Designing a minibinder against an SCP2 sterol-binding domain-containing protein

A surface that mixes hydrocarbon with charge poses a double problem: a partner must displace water from the nonpolar side chains without leaving the polar ones unsatisfied. The site considered here, on an SCP2 sterol-binding domain-containing protein from Actinomycetes, is such a surface, largely helical, with leucines and prolines lying beside lysines. All structures and outcomes described are computed predictions, not measurements.

Target sequence: MIDEVRDQEEASVATTDTAGFATAEEVRRYIGGIFEAAFADPELGPRLAAVGIVLAVECTEPDARLVIDTGSGTVHDDGPDAPVATATMAMSSAVSNAYWQGKVNLPMAMARKRITVSGEIGALLKLAPLSKKLFPVYVERLRADGRDDLVVA

Starting binder: SSIEEAKAIVKAYKNAILLRQFMLVMSDDEEQKKQIAEEIKEKLKELSQQPLSRKSLEEILAYAKEKKPEAPEEFEEIIKEAESHLGQ

Co-folded model of the target and the binder:
Amino acid sequence: MIDEVRDQEEASVATTDTAGFATAEEVRRYIGGIFEAAFADPELGPRLAAVGIVLAVECTEPDARLVIDTGSGTVHDDGPDAPVATATMAMSSAVSNAYWQGKVNLPMAMARKRITVSGEIGALLKLAPLSKKLFPVYVERLRADGRDDLVVA
Amino acid sequence: SSIEEAKAIVKAYKNAILLRQFMLVMSDDEEQKKQIAEEIKEKLKELSQQPLSRKSLEEILAYAKEKKPEAPEEFEEIIKEAESHLGQ
């Protein structure tokens, strides 16, 4: 009876908390998709356009690269037709997934180089406060796809 | 060295400082804030020694003044350091 109360919480929470994407297509779907949702938002879209940067989002595990043009409100796969990035943000897919759920302490992640940024840093940093409105939207999109395995507790 | 090389060096220092100012604003740990502020002051000294650094120093100063309420003691130190390098 007492042992039921002390069940193995640590193992199941740790497994769920570290989830990343399996494929570059999943990166495009969820990370690219949340930027597309931001562009469609009537408050965020104009604010993102006003920042007016071309952001490369680079992931590892899996390797994937997206190019986000906030001025035109478009998401591009990596390739010769993608706009030239003026800023870059790089992290693992697990960190990216956790970030969009509001589960990443951004100063700590940057200090430990779990998230790295380069290029037009001042403009890039204007985007971080805008993303907070999207955290519940991102989680809802994971759940709507039946991807509770990606939801960070 | 070329003007382009000098601009690239200044941009690298400016970016490192702006990133650390952002980290300072977002930090909840008083010891982390103090460490970040010291790193910023050291980098400000290095930036001030670079040719073509004045505009970047002014941008860094403007950000520090805007964000001072978020970390008053640390940004006051950063403001004083930046102003000392701008002179007048």
């Amino acid at each position: 009876m007492i042992d039921e109360v002390r069940d193995q919480e640590e193992a199941s929470v740790a497994t769920t908390d570290t989830a990343g994407f399996a494929t570059a297509e999943e990166v495009r779907r969820y990370i690219g998709g949340i930027f597309e949702a931001a562009f469609a938002d009537p408050e965020l879209g104009p604010r993102l356009a006003a920042v007016g940067i071309v952001l490369a989002v680079e992931c590892t595990e899996p390797d994937a690269r997206l190019v986000i043009d906030t001025g035109s409100g478009t998401v591009h796969d990596d390739g010769p037709d993608a706009p030239v990035a003026t800023a870059t943000m790089a992290m693992s897919s697990a960190v990216s997934n956790a970030y969009w759920q509001g589960k990443v302490n951004l100063p700590m992640a940057m200090a430990r180089k779990r998230i790295t940024v380069s290029g037009e840093i001042g403009a890039l940093l204007k985007l971080a406060p805008l993303s907070k409105k999207l955290f519940p939207v991102y989680v809802e999109r994971l759940r709507a796809d039946g991807r509770d395995d990606l939801v960070v507790a | 060295s070329s003007i382009e090389e000098a601009k690239a060096i200044v941009k690298a220092y400016k970016n490192a400082i702006l990133l650390r100012q952002f980290m300072l604003v977002m930090s909840d740990d008083e010891e982390q804030k103090k460490q970040i502020a010291e790193e910023i002051k050291e980098k400000l000294k290095e930036l001030s020694q670079q040719p073509l650094s004045r505009k970047s120093l002014e941008e860094i100063l403007a950000y520090a003044k805007e964000k001072k309420p978020e970390a008053p003691e640390e940004f006051e130190e950063i403001i004083k350091e930046a102003e000392s390098h701008l002179g007048q």

The starting design, an 88-residue helical minibinder, cannot be placed reliably on the target. Each step makes substitutions in the best design so far and is judged against it. Residues numbered above 88 are the target's; the others are the binder's unless stated otherwise.

1. Q21M replaces a glutamine in helix 1 that has no defined partner. The variant scores far above the start and is carried forward. Met21 rests against Leu125, suggesting that a flexible nonpolar side chain covers this leucine better than an amide, which is costly to strip of water.

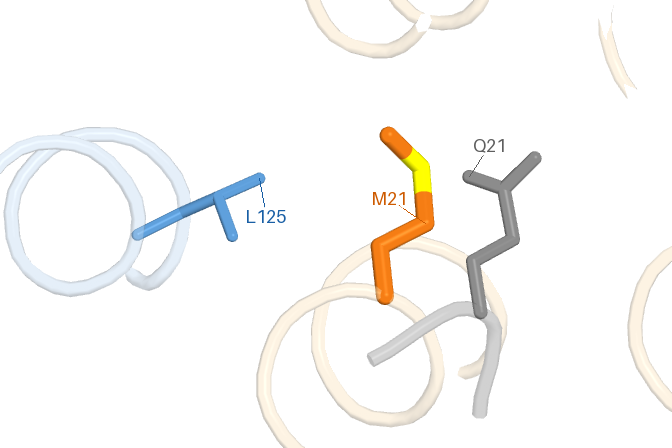
Q21M beside target Leu125, with the old side chain gray, the new one orange and target residues blue. These views use one predicted model apiece and draw its polar contacts as dashes; the description keeps to bonds found in a majority of the models.

2. M26N+Q32D+E70L alters Met26 (helix 1), which touches Leu106, Ala128 and Pro129; Gln32 (helix 2), which hydrogen-bonds to Asn105 and touches Pro107; and Glu70 (helix 3), which meets Pro129. The combination is predicted to be severely damaging and is dropped. No dependable binding arrangement remains, possibly because nonpolar cover and a hydrogen bond are disturbed together.

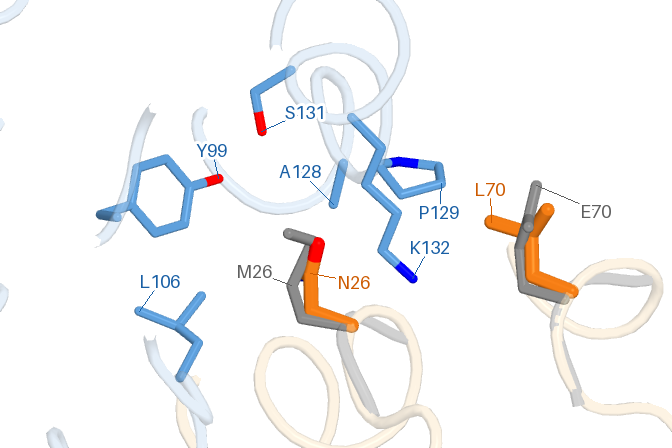
M26N and E70L laid onto the earlier pose, near target Leu106, Ala128 and Pro129.

3. L19K+F22M+M26L changes Met26 and its helix 1 neighbors: Leu19, against Met110, Val117 and Ile121, and Phe22, against Leu106, Met110, Leu124, Leu125 and Ala128. The calculation strongly disfavors the set, which is discarded. Lys19 loses Met110, Met22 keeps only Met110 and Leu124, and Leu26 loses Pro129. Thinner packing and a charge amid hydrocarbon are plausible causes.

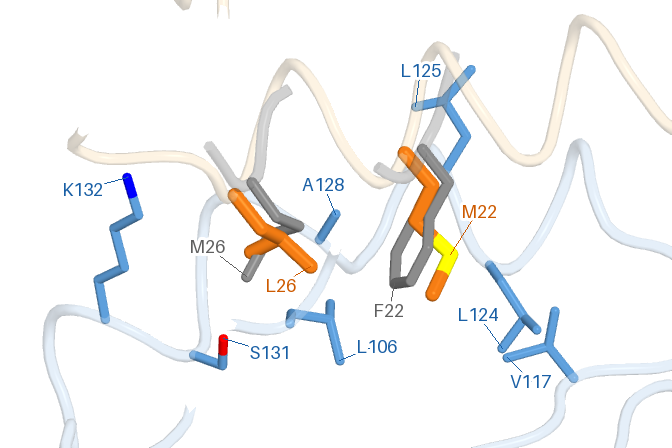
F22M and M26L with target Leu106, Leu124, Leu125 and Ala128.

4. Q32Y puts an aromatic ring where glutamine meets Asn105 and Pro107. It scores far below the best design so far and is not kept. The binder's placement becomes uncertain; presumably the bulky, rigid phenol cannot reproduce the amide's hydrogen bond.

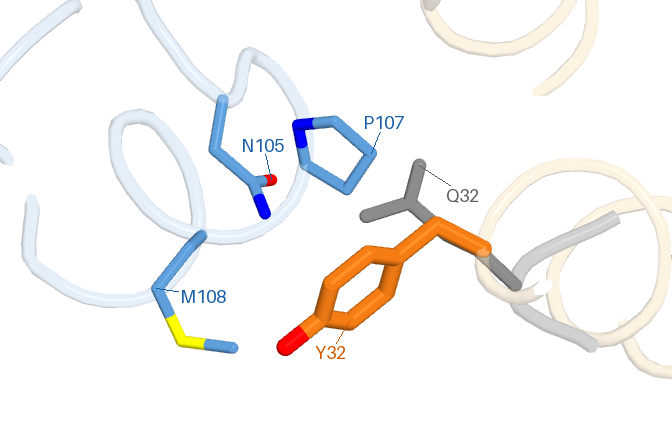
Q32Y with target Asn105, Pro107 and Met108.

5. M26A+Q32S+Y63W shortens Met26 and Gln32, the partners of Leu106 and Asn105, and enlarges Tyr63 of helix 3, which lies on Gly122, Leu125 and Lys126. The variant is disfavored and set aside. Trp63 keeps the tyrosine's partners, but Ala26 and Ser32 only graze the target, and Asn15 leaves Ile121. These losses seem to outweigh a new hydrogen bond from the Val25 backbone to Lys132.

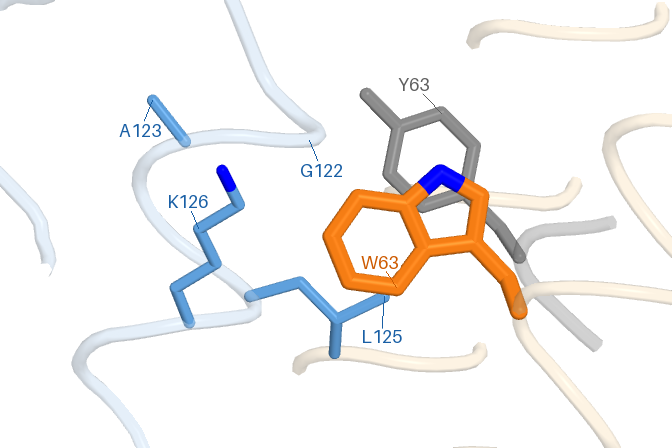
Y63W with target Gly122, Leu125 and Lys126.

6. M21Q+A37V+K67R alters Met21, on Leu125; Ala37, in helix 2 with no stable partner; and Lys67 of helix 3, which lies along Leu125 and Lys126 and hydrogen-bonds to their backbone and that of Ala128. Predicted to be highly damaging, the set is rejected. Gln21 and Val37 hold no lasting contact, Arg67 merely brushes the surface, and Leu18 and Val25 lose Ile121 and Pro129, respectively. Step 1 suggests that losing the methionine contributes.

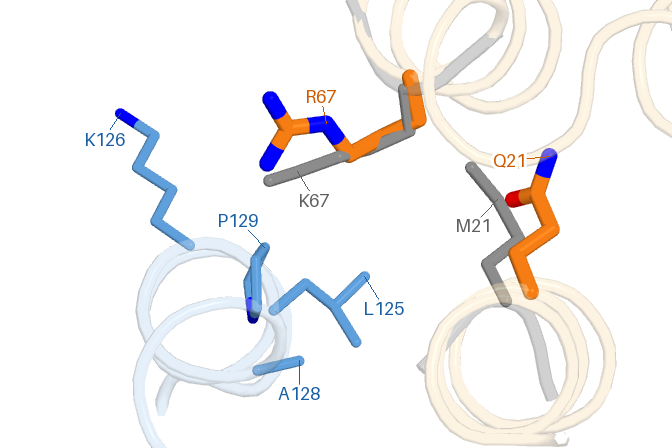
K67R and M21Q with target Leu125, Lys126, Ala128 and Pro129.

7. K67V exchanges that same lysine, with its hydrogen bonds to the target backbone, for a small branched hydrocarbon. The substitution is predicted to be advantageous and joins Met21. Val67 sits on Leu125, while Lys132 trades a salt bridge with Asp28 for one with Glu70 and hydrogen-bonds to the Val25 backbone. Phe22 loses Met110. Compact cover for Leu125 and the new pairing of Lys132 may more than repay the lost bonds.

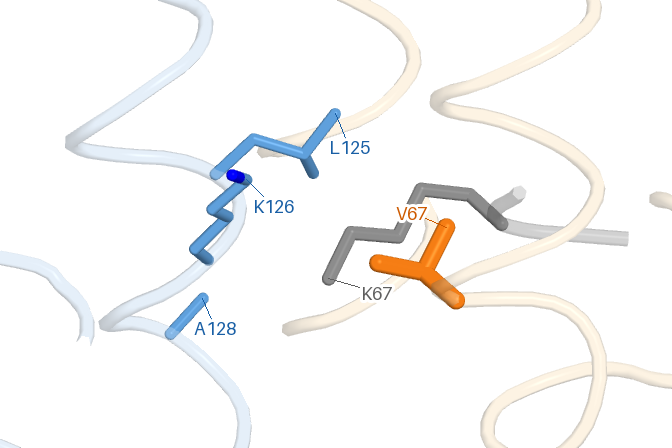
K67V with target Leu125, Lys126 and Ala128.

8. S27T adds a methyl group to a loop serine that has no persistent contact. It is predicted to be neutral, and serine stays. Thr27 skims Pro107 and Phe22 regains Met110, but Gln32 and Ile36 slip off Pro107, so the shifts may cancel.

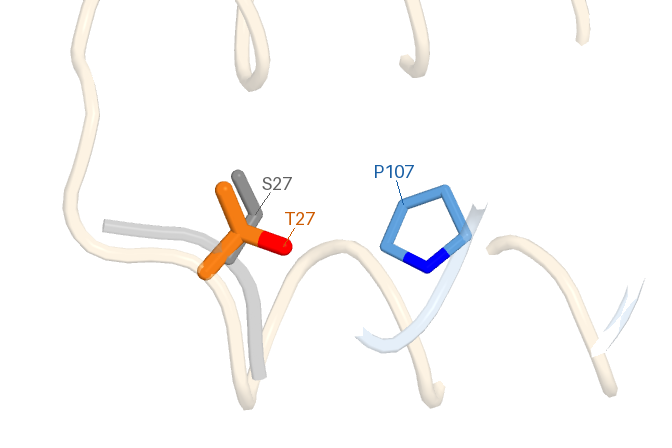
S27T with target Pro107.

9. N15G+L19Y+F22D alters Asn15, on Ile121; Leu19, on Met110, Val117 and Ile121; and Phe22, now on Met89, Leu106, Leu125 and Ala128. The result scores far below the best design so far and is abandoned. The binder docks differently, with Tyr19 on target Thr18 and Ala94, and Asp22 in a salt bridge with Arg114. The original nonpolar patch is probably a poor home for a carboxylate, though the other substitutions may contribute.

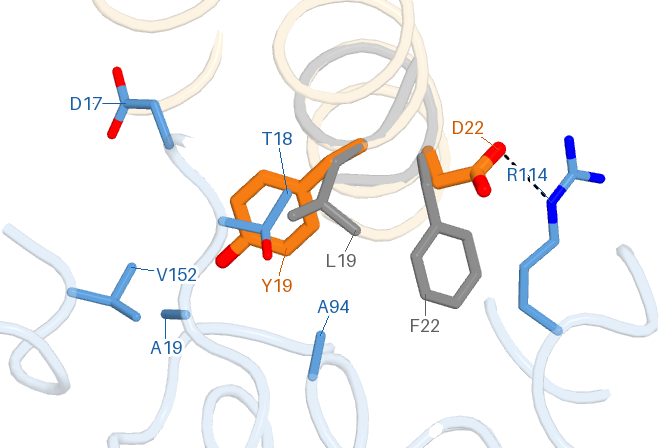
F22D and L19Y, with the old binder laid onto the new pose, near target Thr18, Ala94 and Arg114.

10. I3V trims an isoleucine early in helix 1 that does not engage the target. The calculation finds it tolerated, without gain, and Ile3 remains. Valine makes no stable contact either, which likely explains the indifference.

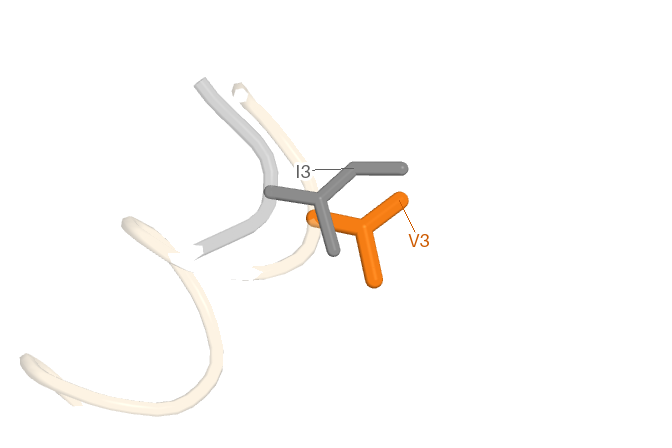
I3V, with no target residue near enough to be drawn.

11. L18A+F22H+V67A shrinks Leu18, on Ile121, and Val67, on Leu125, and puts a polar ring where Phe22 spans Met89, Leu106, Leu125 and Ala128. This is heavily disfavored and goes no further. The binder has no reliable position, probably because too much nonpolar surface is withdrawn at once.

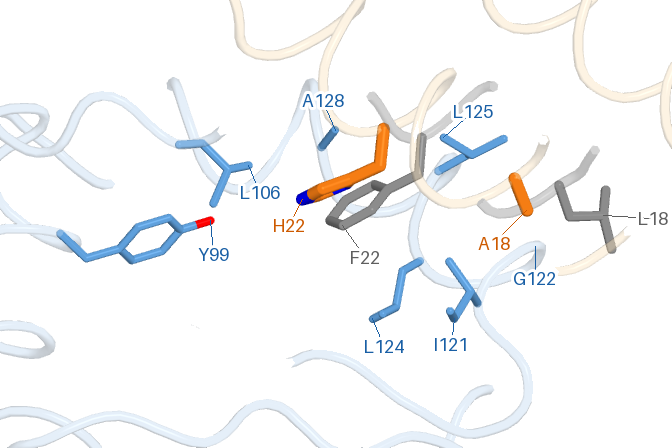
F22H and L18A with target Leu106, Ile121, Leu124 and Leu125.

12. M21I+M26W+V67I changes Met21 and Val67, both on Leu125, and Met26, now among Tyr99, Leu106, Ala128, Lys132 and Phe135. The predicted damage is large, and none is retained. Neither isoleucine holds on to the target, Trp26 loses Tyr99 and Ala128, and Leu18, Leu19 and Val25 also shed contacts. Since the new residues are all hydrophobic, shape is the likely fault.

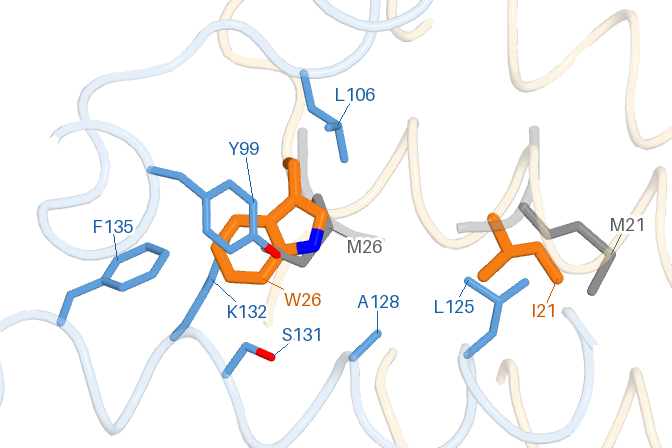
M26W and M21I with target Tyr99, Leu106, Leu125, Lys132 and Phe135.

13. F22I+S53A+E66M replaces Phe22, on Met89, Leu106, Leu125 and Ala128, and two helix 3 residues: Ser53, without a partner, and Glu66, on Lys126. The calculation favors this variant, and all three substitutions are carried forward. Ile22 settles against Leu124 and Leu125, Met66 still meets Lys126, and Ala53 stays clear. A better nonpolar fit is possible, but this step alone cannot apportion credit.

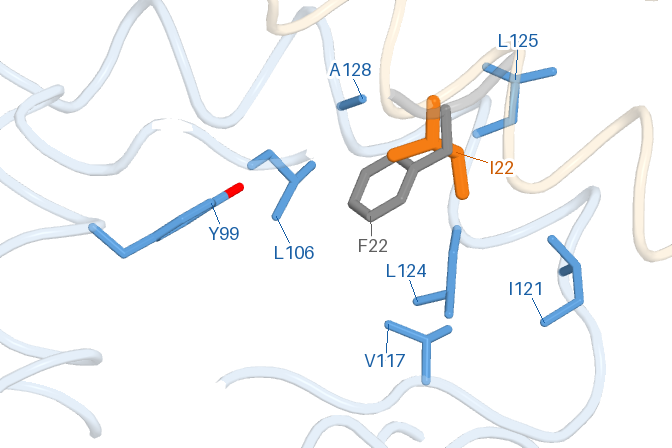
F22I with target Leu106, Leu124, Leu125 and Ala128.

14. Y63F removes the hydroxyl from the ring lying on Gly122, Leu125 and Lys126. It scores about level with the best design so far, which keeps tyrosine. Phe63 has the same partners, implying that the ring does the work.

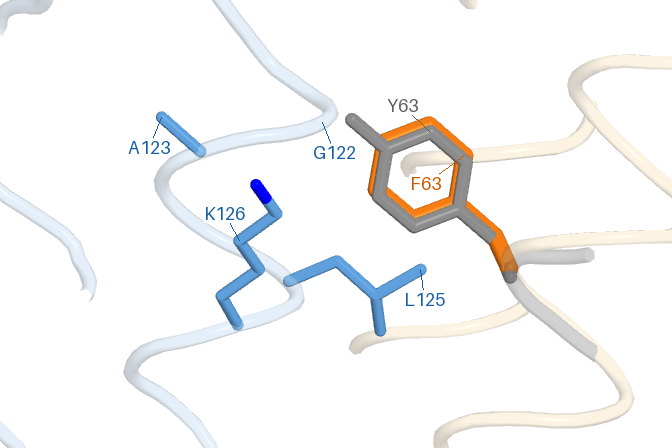
Y63F with target Gly122, Leu125 and Lys126.

15. I22F restores phenylalanine where isoleucine touches Leu124 and Leu125, leaving Ala53 and Met66 in place. The reversal is predicted to be damaging, so Ile22 stays. Phe22 again reaches Met89, Leu106, Leu125 and Ala128, and Leu19 gains Ile121. This isolates a benefit from isoleucine that breadth of contact does not explain; its fit against Leu124 may matter.

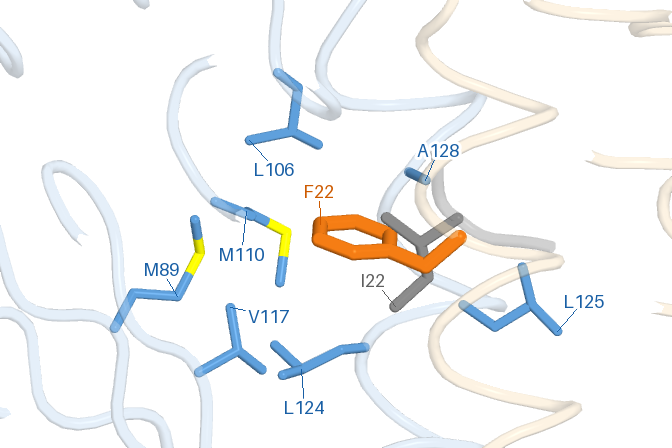
I22F with target Met89, Leu106, Leu124, Leu125 and Ala128.

16. M21L+V25I+Q32F alters Met21, on Leu125; Val25, which touches Ala128 and Pro129 and bonds to Lys132 through its backbone; and Gln32, at Asn105 and Pro107. Scoring far below the best design so far, it is not adopted. Leu21 keeps Leu125, Ile25 meets Leu125 and Pro129, and Phe32 keeps Pro107, but the hydrogen bonds disappear. Their loss, with reduced packing by Met26, Ile36 and Val67, probably accounts for the decline.

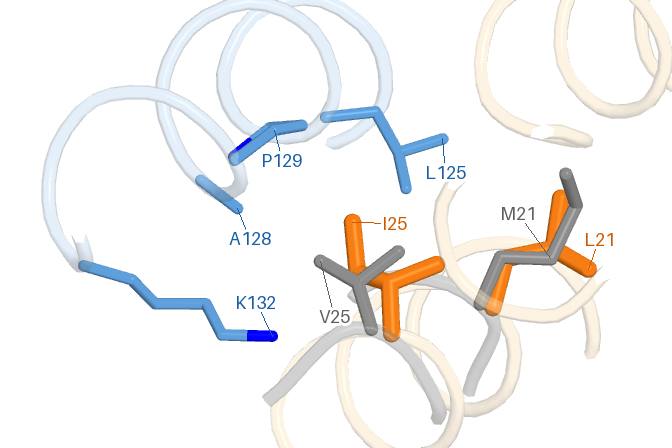
V25I and M21L with target Leu125, Ala128, Pro129 and Lys132.

The best design overall comes from step 13 and carries Q21M+F22I+S53A+E66M+K67V. It scores far above the start, and its interface is predicted with confidence.

Final binder: SSIEEAKAIVKAYKNAILLRMIMLVMSDDEEQKKQIAEEIKEKLKELSQQPLARKSLEEILAYAKMVKPEAPEEFEEIIKEAESHLGQ

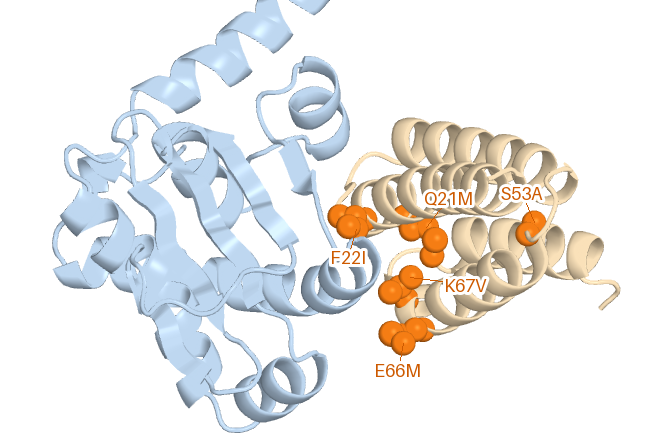
The final complex, target pale blue and binder pale orange, with side chains that differ from the start as orange spheres.

The predictions favor a binder that surrounds target Leu125 with well-fitted nonpolar groups: methionine rather than glutamine at 21, isoleucine rather than phenylalanine at 22, valine rather than lysine at 67, and either tyrosine or phenylalanine at 63. Leu18, Leu19 and Met26 extend this face across Ile121, Val117, Leu106 and Phe135, although their roles are tested only in combination. At the polar margins, the favored design pairs Gln32 with Asn105, and both Glu70 and the Val25 backbone with Lys132.

The calculation disfavors tyrosine at 32, along with combinations that put charge or polarity into the nonpolar face of helix 1, shorten its side chains or replace Met21, Met26 or Gln32. Even hydrophobic replacements fare poorly in those combinations, so the predicted preference appears to be for shape as well as hydrocarbon. Conservative substitutions at 3 and 27, outside the main contact area, make little difference.